Nanobody replacements against a betaproteobacterial N-acetyltransferase

Target N-acetyltransferase: MSALASNPAKNRFSTDLAYPSLEVVRLAPEWRGGLQQFFKDLNESGDDVFFSPHPTDVESIRRVAAHDGKDIYYLLIEQGKTVGYGMLRGWDEGYQIPSLGLAIHPSVRGQGLGKMLMGFLHLQAFRRGAEKVRLRVNSTNDKALKLYKGLGYVFEEDPHQVDLLVGFKDLGTE

Starting nanobody (VHH): DVQLVESGGGLVQPGGSLRLSCAASESLFSINNLAWYRQGPGEQRELVAVISSSGNTHYADSVKGRFTISRDNAKNMVYLLMSNLRPEDTAVYYCNRLYYTPWGQGTQVTVSS

A model of the two together, with the target as the first chain:
């Protein structure tokens, strides 16, 4: 008589093998291959039209993965696969307000990972003394705009391009 | 340093077609996203179409289904095929890297009966 102790369905959380690992790591040369595949997958899904932070050829990825400056680049890793890419840029050029960029792999969207990675980047900017974070978004990207406004970004039109919005978030306000 | 020169504009009747061309001074292989913009009389410059290095495209709602952007990296050319043209398509058309600031001379398209 062992019916009460051995139902695997009741023990769905008894091992960690059922939970995919999720890590945020700083971009480094060992992650080049994962980043290359991430961009290949974005290109196949059509997302590269609005997310193109730098050239994505092998040499360009090698250069950004070996970056040795003040700008910071992070990857989101799920079970060894690169599923997100996020950055804060502008410090290398002497700007005090960094520009945030990110993309989430199409296979893992709708799980709150974009919001989580933005929160991580906001914390990184805060810890580095930034008072604000800036981002740019195409005015037709309603999904991204809704997310950013919900995170406290306030948008203005870019004075040089009508279809581009610039958003700012205060990091030090309650 | 990459120069992009627009051509192929002209006068066309409503419902007509034109193909705009954009010649690049350097190989397009190293340039990710290329775009056509337009600026009508008294209006701000607006994005019309985007093409990525992988061939993915995006169009403004006002031209979707009528305009087609393409690129020929071997010839260093970007094209905009415009069909079923309307008077409101009258503008100076510009080719540029997406969100890049320096602008070329543009090419005038006039849709008029």

The site consists mostly of target loops. Binder Ser52, Ser54 and Asn56, all in CDR2, hydrogen-bond to target Asp48, while binder Val50 and His58 cover target Val49 and Phe50. CDR1 reaches the same loop through Asn32 and Asn33, and CDR3 and the framework meet target Gln161 to Leu164. Numbering is sequential along each chain, with no antibody scheme, and residues belong to the binder unless labelled as the target's. Every structure and outcome here is computed, and none is measured.

Round 1 tries Ser54Ile + Asn56Met in CDR2, and predicted binding is much weaker than for the starting design. Both original side chains hydrogen-bond to target Asp48, and Asn56 also bonds to the backbone of target Asn43. The variant has no reliable pose, plausibly because two hydrophobic side chains leave the carboxylate short of partners.

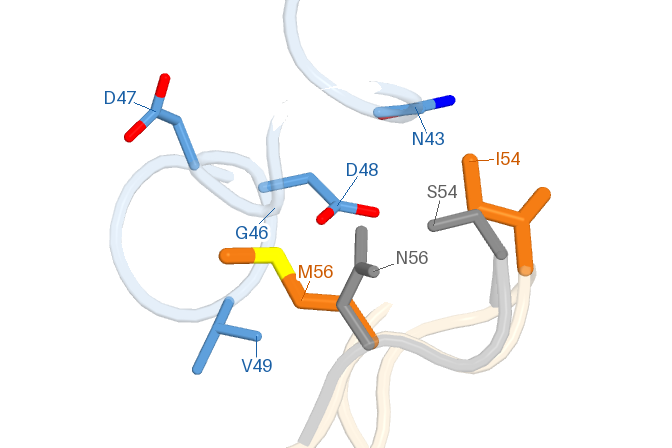
Ser54Ile + Asn56Met near target Asn43, Gly46 and Asp48, with old side chains gray, new ones orange and target residues blue. These views use one predicted model apiece and draw its polar contacts as dashes; the description keeps to bonds found in a majority of the models.

In round 2, Ser30Leu + Leu98Ser + Tyr99Trp is predicted to be strongly deleterious. Ser30 in CDR1 and Leu98 in CDR3 only graze target Pro55 and Val49, respectively, whereas Tyr99 hydrogen-bonds to target Asn138 and lies against target Gln161 and Leu164. The new contacts are uncertain, and the loss cannot be assigned to one replacement.

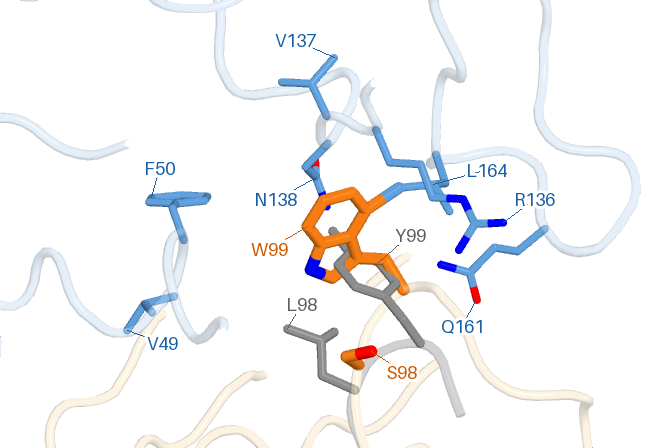
Leu98Ser + Tyr99Trp with target Val49, Phe50, Asn138 and Gln161.

Round 3, Asn33Thr + Ser52Asp + Tyr100Phe, is expected to hurt badly. Asn33 bonds to the backbone of target Asp48 and Val49, which a shorter threonine may not reach. An aspartate at binder position 52 would also face the like charge of target Asp48. Tyr100 has little contact to lose. With no dependable pose, these explanations remain inferences.

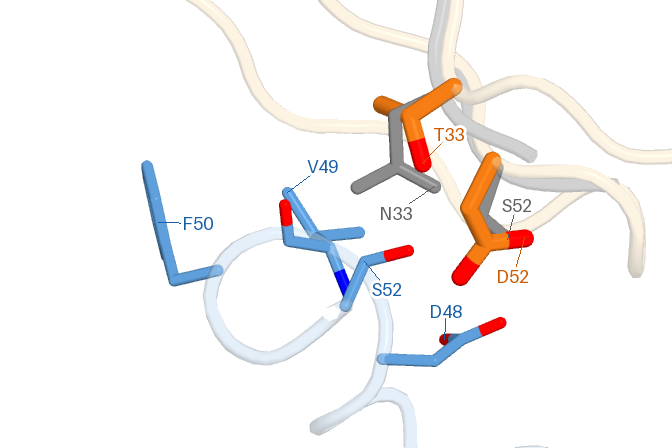
Asn33Thr + Ser52Asp beside target Asp48, Val49, Phe50 and Ser52.

Round 4 brings Phe29Ser + Ser54Gly + Tyr99Trp, and predicted binding is stronger. Trp99 gives up the tyrosine's hydrogen bonds but adds target Phe50 to its packing against target Gln161 and Leu164, a surface that may suit the broader ring. Gly54 trades the bond to target Asp48 for a backbone bond to target Asn43. Ser29 brushes target Asp57, and Asn32 and Asn33 gain packing. No replacement is isolated, but round 2 evidently did not reflect a general intolerance of Trp99. This variant becomes the current lead.

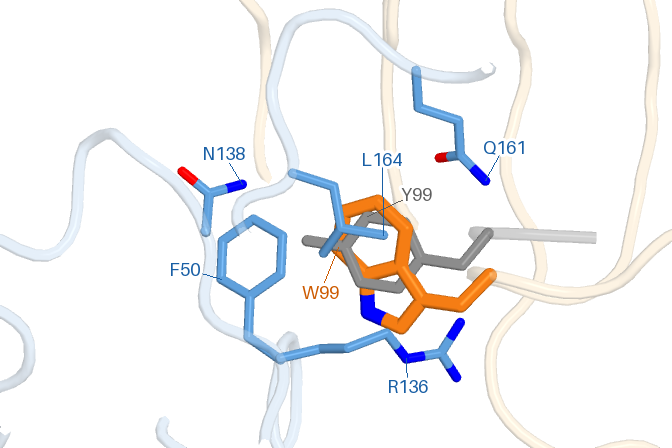
Tyr99Trp among target Phe50, Arg136, Asn138, Gln161 and Leu164.

Ser29Asp + Asn32Ala + Leu98Asn, in round 5, is computed to be highly unfavorable. In the current lead, Asn32 hydrogen-bonds to target Ser52 and the backbone of target His54, and Leu98 rests on target Phe50. Alanine cannot make those side-chain bonds, and asparagine is a poor substitute for hydrophobic packing. Either could explain why the variant cannot be placed reliably.

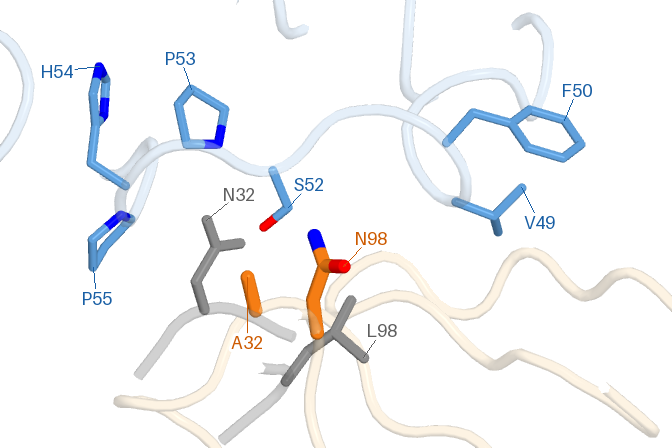
Asn32Ala + Leu98Asn with target Phe50, Ser52, His54 and Pro55.

Round 6 tests Asn32Ala + Gly54Met + Leu98Phe, and predicted binding is far weaker. The Asn32 side chain is again removed, methionine may crowd the close backbone approach to target Asn43, and phenylalanine puts a rigid ring where leucine meets target Phe50. No trustworthy pose emerges to distinguish these possibilities.

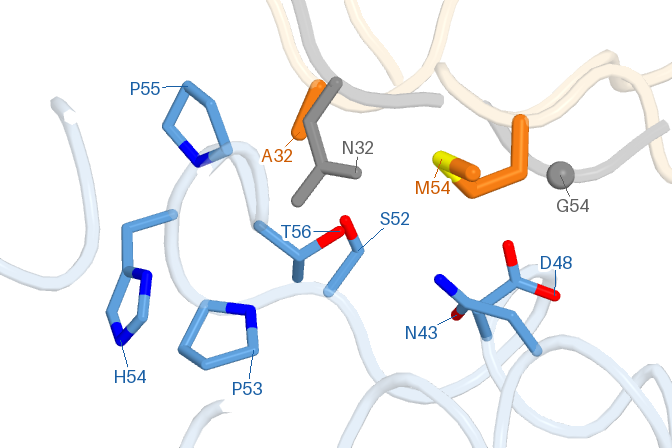
Asn32Ala + Gly54Met near target Asn43, Asp48, Ser52 and His54.

In round 7, the CDR1 pair Ser30Asn + Ile31Pro is predicted to be about neutral. Pro31 settles against target Pro55, where Ile31 had no persistent contact. However, position 30 loses its light contacts, and Asn32 loses its packing on target Ser52 and His54 and its bond to the latter's backbone. Gain and loss may cancel, and the current lead is unchanged.

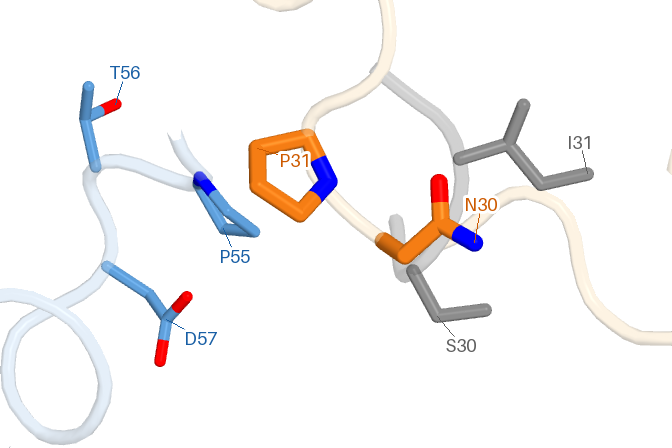
Ser30Asn + Ile31Pro beside target Pro55, Thr56 and Asp57.

Round 8, Val50Glu + Ser53Leu + Asn56Lys, is expected to hurt severely. Glutamate puts a charge where Val50 meets the hydrophobic target Val49. Lysine could in principle pair with target Asp48, but may be too long to bridge it to the backbone of target Asn43 as Asn56 does. Ser53 only skims target Thr56. The variant's placement is unresolved.

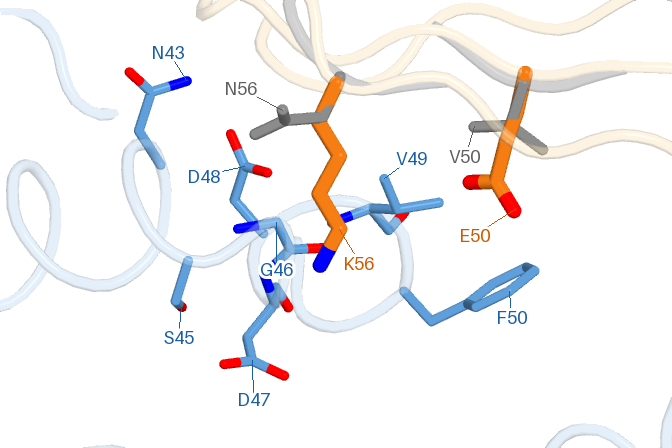
Val50Glu + Asn56Lys with target Asn43, Asp48, Val49 and Phe50.

With Ser53Gln + Asn56Tyr + Thr57Trp in round 9, predicted binding is much weaker. Ser53 and Thr57 make only glancing contacts, so the loss of the Asn56 hydrogen bonds is the likeliest cause. Two large aromatics may also be hard to accommodate in CDR2, though there is no credible pose to check.

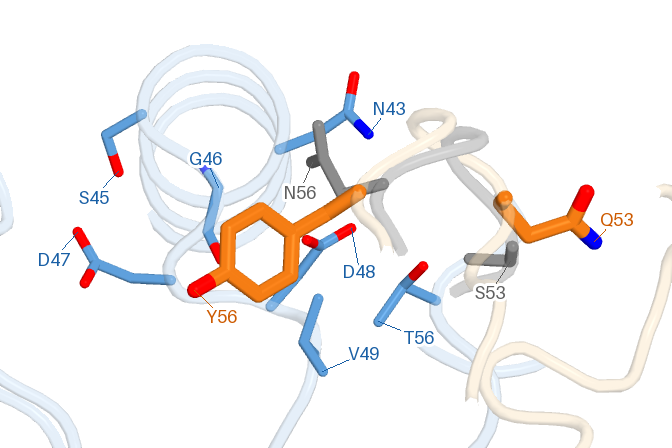
Ser53Gln + Asn56Tyr near target Asn43, Gly46, Asp48 and Thr56.

Round 10 pairs Gly55Leu + Leu98Phe and is computed to be very unfavorable. Gly55 hardly meets target Asn43, but glycine may permit a CDR2 turn that leucine strains. Phenylalanine may also fit beside target Phe50 less well than Leu98 does. The modelled complex is too uncertain to separate the two.

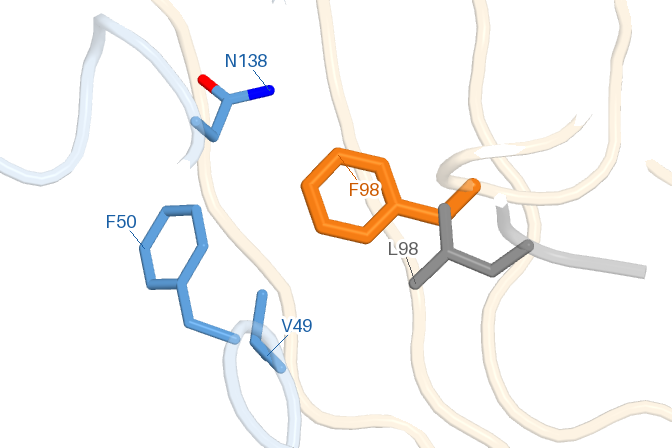
Leu98Phe beside target Val49, Phe50 and Asn138.

Round 11 tries Ser30Asn + Ile31Pro + Leu34Val, which is predicted to be strongly beneficial. Asn30 now lies against target Pro55, which serine only grazed, while neither Pro31 nor Val34 holds a lasting target contact. The sole difference from round 7 is Leu34Val, so it accounts for the gain in this background. Direct contacts do not explain why; the smaller, branched side chain may reseat CDR1 from within. All three replacements enter the current lead.

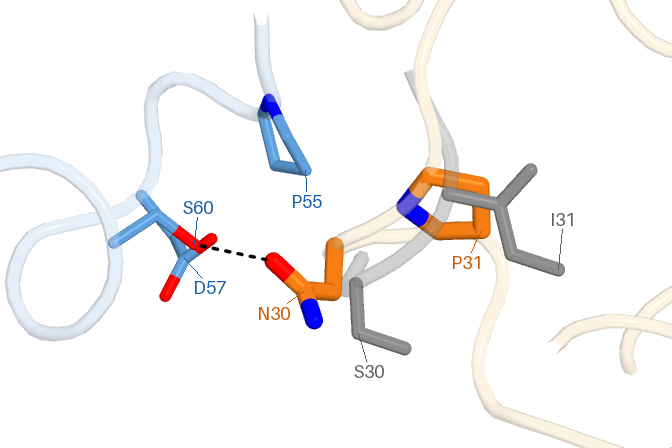
Ser30Asn + Ile31Pro with target Pro55, Asp57 and Ser60.

In round 12, Asn30Leu + Asn32His + Asn33Phe makes predicted binding far weaker. The three asparagines supply, in order, packing on target Pro55, hydrogen bonds to target Ser52, and bonds to the backbone of target Asp48 and Val49. Phe33 is a natural suspect, being bulky and unable to donate a side-chain hydrogen bond, but the variant yields no reliable pose.

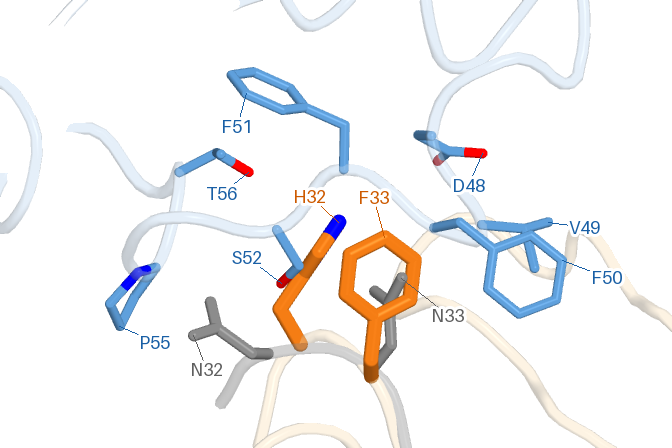
Asn32His + Asn33Phe near target Asp48, Val49, Ser52 and Pro55.

Asn32Tyr + Ser53Tyr, in round 13, is expected to help. Tyr32 drops the hydrogen bonds to target Ser52 and keeps the contact with target Pro55, which Pro31 now joins. Aromatic rings pack well on proline, which may make the trade worthwhile. Tyr53 has no persistent target contact, while framework Tyr37 and Arg45 gain packing on target Val162. The two replacements are not tested apart, and both join the current lead.

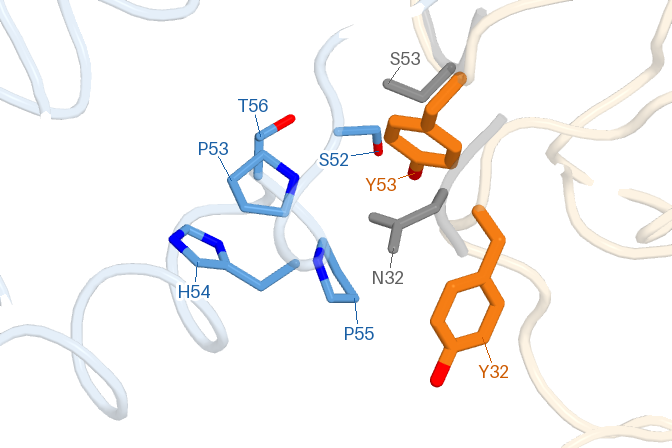
Asn32Tyr + Ser53Tyr alongside target Ser52, His54, Pro55 and Thr56.

Round 14, Pro31Asn + Asn56His + Thr101Val, is predicted to be highly deleterious. It removes the proline resting on target Pro55 and the amide linking target Asn43 and Asp48. Histidine can hydrogen-bond, but perhaps not with the same geometry. Thr101 only brushes target His160 and Gln161. The new contacts cannot be assigned with confidence.

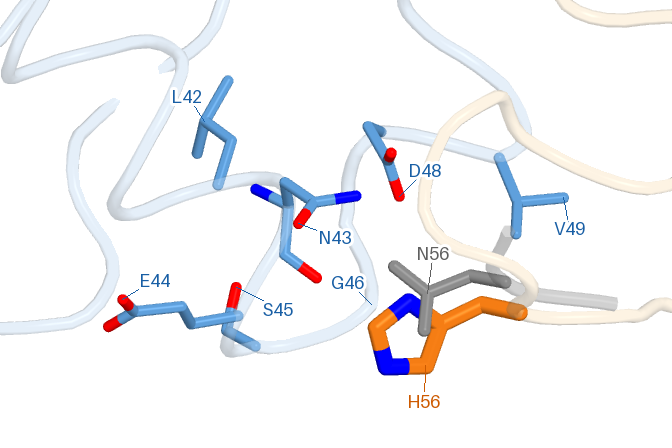
Asn56His among target Leu42, Asn43, Gly46 and Asp48.

Round 15 tests Tyr32Asn + Gly55Ala + Leu98Phe, and predicted binding is much weaker. The restored Asn32 only skims the target loop and does not recover its earlier hydrogen bonds, while Ala55 loses a faint contact with target Asn43. Phe98 still meets target Phe50, and Trp99 gains target Arg136 and Val137. However, Pro31 leaves target Pro55, and Tyr37 and Arg45 leave target Val162, suggesting a shift that undoes the packing gained in round 13.

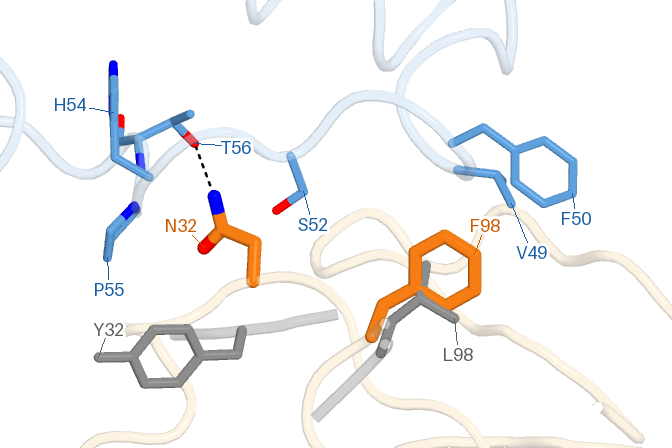
Tyr32Asn + Leu98Phe with target Phe50, Ser52, His54 and Pro55.

In round 16, Pro31Gln + His58Met is computed to be strongly unfavorable. The new side chains keep the old partners, target Pro55 and Phe50, and Tyr53 and Trp103 even gain contacts. Against that, Val50 loses target Phe50, and Tyr37 and Arg45 again lose target Val162. These losses may outweigh the gains, though the contacts do not clearly explain so large a drop.

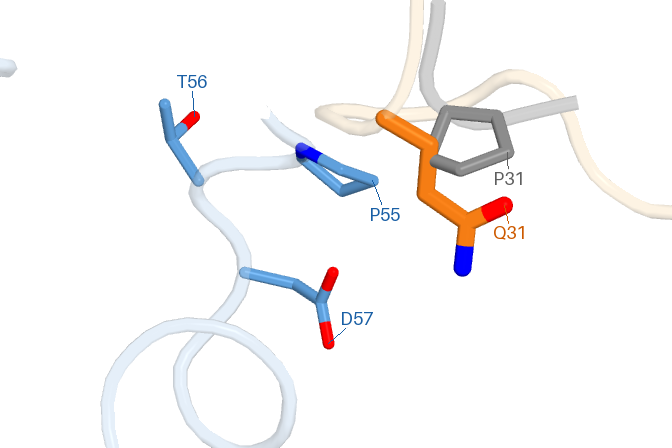
Pro31Gln beside target Pro55, Thr56 and Asp57.

Round 17, Tyr32Asn + Val50Thr + Leu98Ile, is expected to hurt greatly. Threonine brings a hydroxyl to where Val50 covers target Val49 and Phe50, isoleucine changes the shape offered to target Phe50, and the tyrosine on target Pro55 is gone. No dependable pose results, perhaps because several packing contacts are disturbed together.

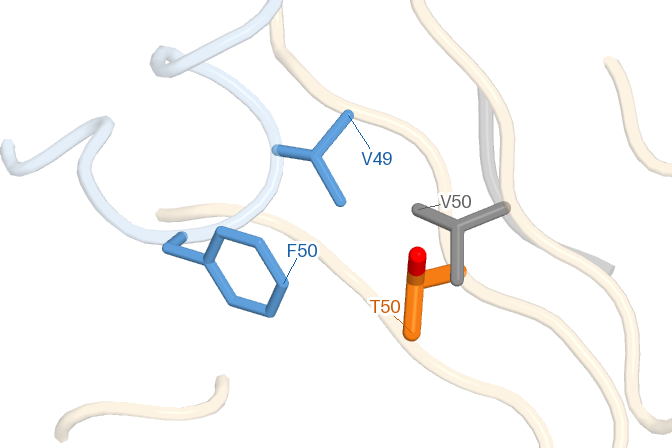
Val50Thr next to target Val49 and Phe50.

The best design overall is the round 13 lead, which carries Phe29Ser + Ser30Asn + Ile31Pro + Asn32Tyr + Leu34Val + Ser53Tyr + Ser54Gly + Tyr99Trp. Its predicted binding is much stronger than that of the starting design, and its interface is modelled with confidence.

Final sequence: DVQLVESGGGLVQPGGSLRLSCAASESLSNPYNVAWYRQGPGEQRELVAVISYGGNTHYADSVKGRFTISRDNAKNMVYLLMSNLRPEDTAVYYCNRLWYTPWGQGTQVTVSS

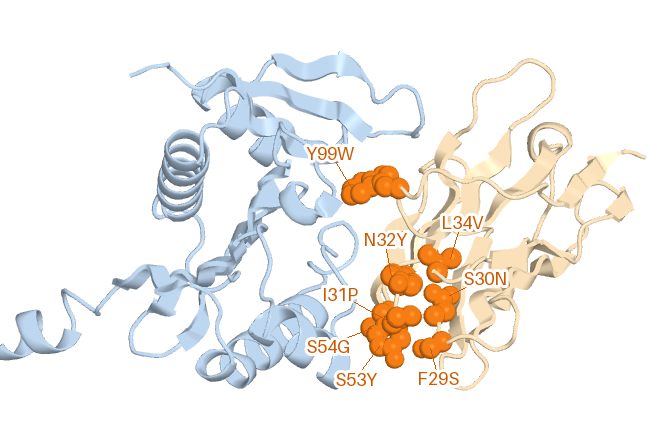
The whole final complex, with the target pale blue, the binder pale orange and side chains that differ from the start as orange spheres.

The predictions favor compact, neutral hydrogen-bonding side chains around target Asp48. Binder Ser52 and Asn56 bond to that residue, Asn33 holds the target loop's backbone, and Gly54 and Asn56 engage target Asn43. Next to this polar cluster, Val50, His58 and Leu98 cover the hydrophobic patch of target Val49 and Phe50. A large aromatic suits position 99, where tryptophan spans target Phe50, Asn138, Gln161 and Leu164, and the CDR3 backbone bonds to target Arg136 and Gln161.

At the edges, the predictions favor rings at positions 31 and 32 against target Pro55, framework Tyr37 and Arg45 against target Val162, and valine at position 34 alongside Asn30 and Pro31, although it has no steady target contact.

They disfavor variants that replace Asn33 or Asn56, put an acid at position 52, make position 50 polar, enlarge positions 54 or 55, or exchange Leu98, even for another hydrophobic residue. Each of these cautions comes from combined replacements, so the cost of any single one remains an inference.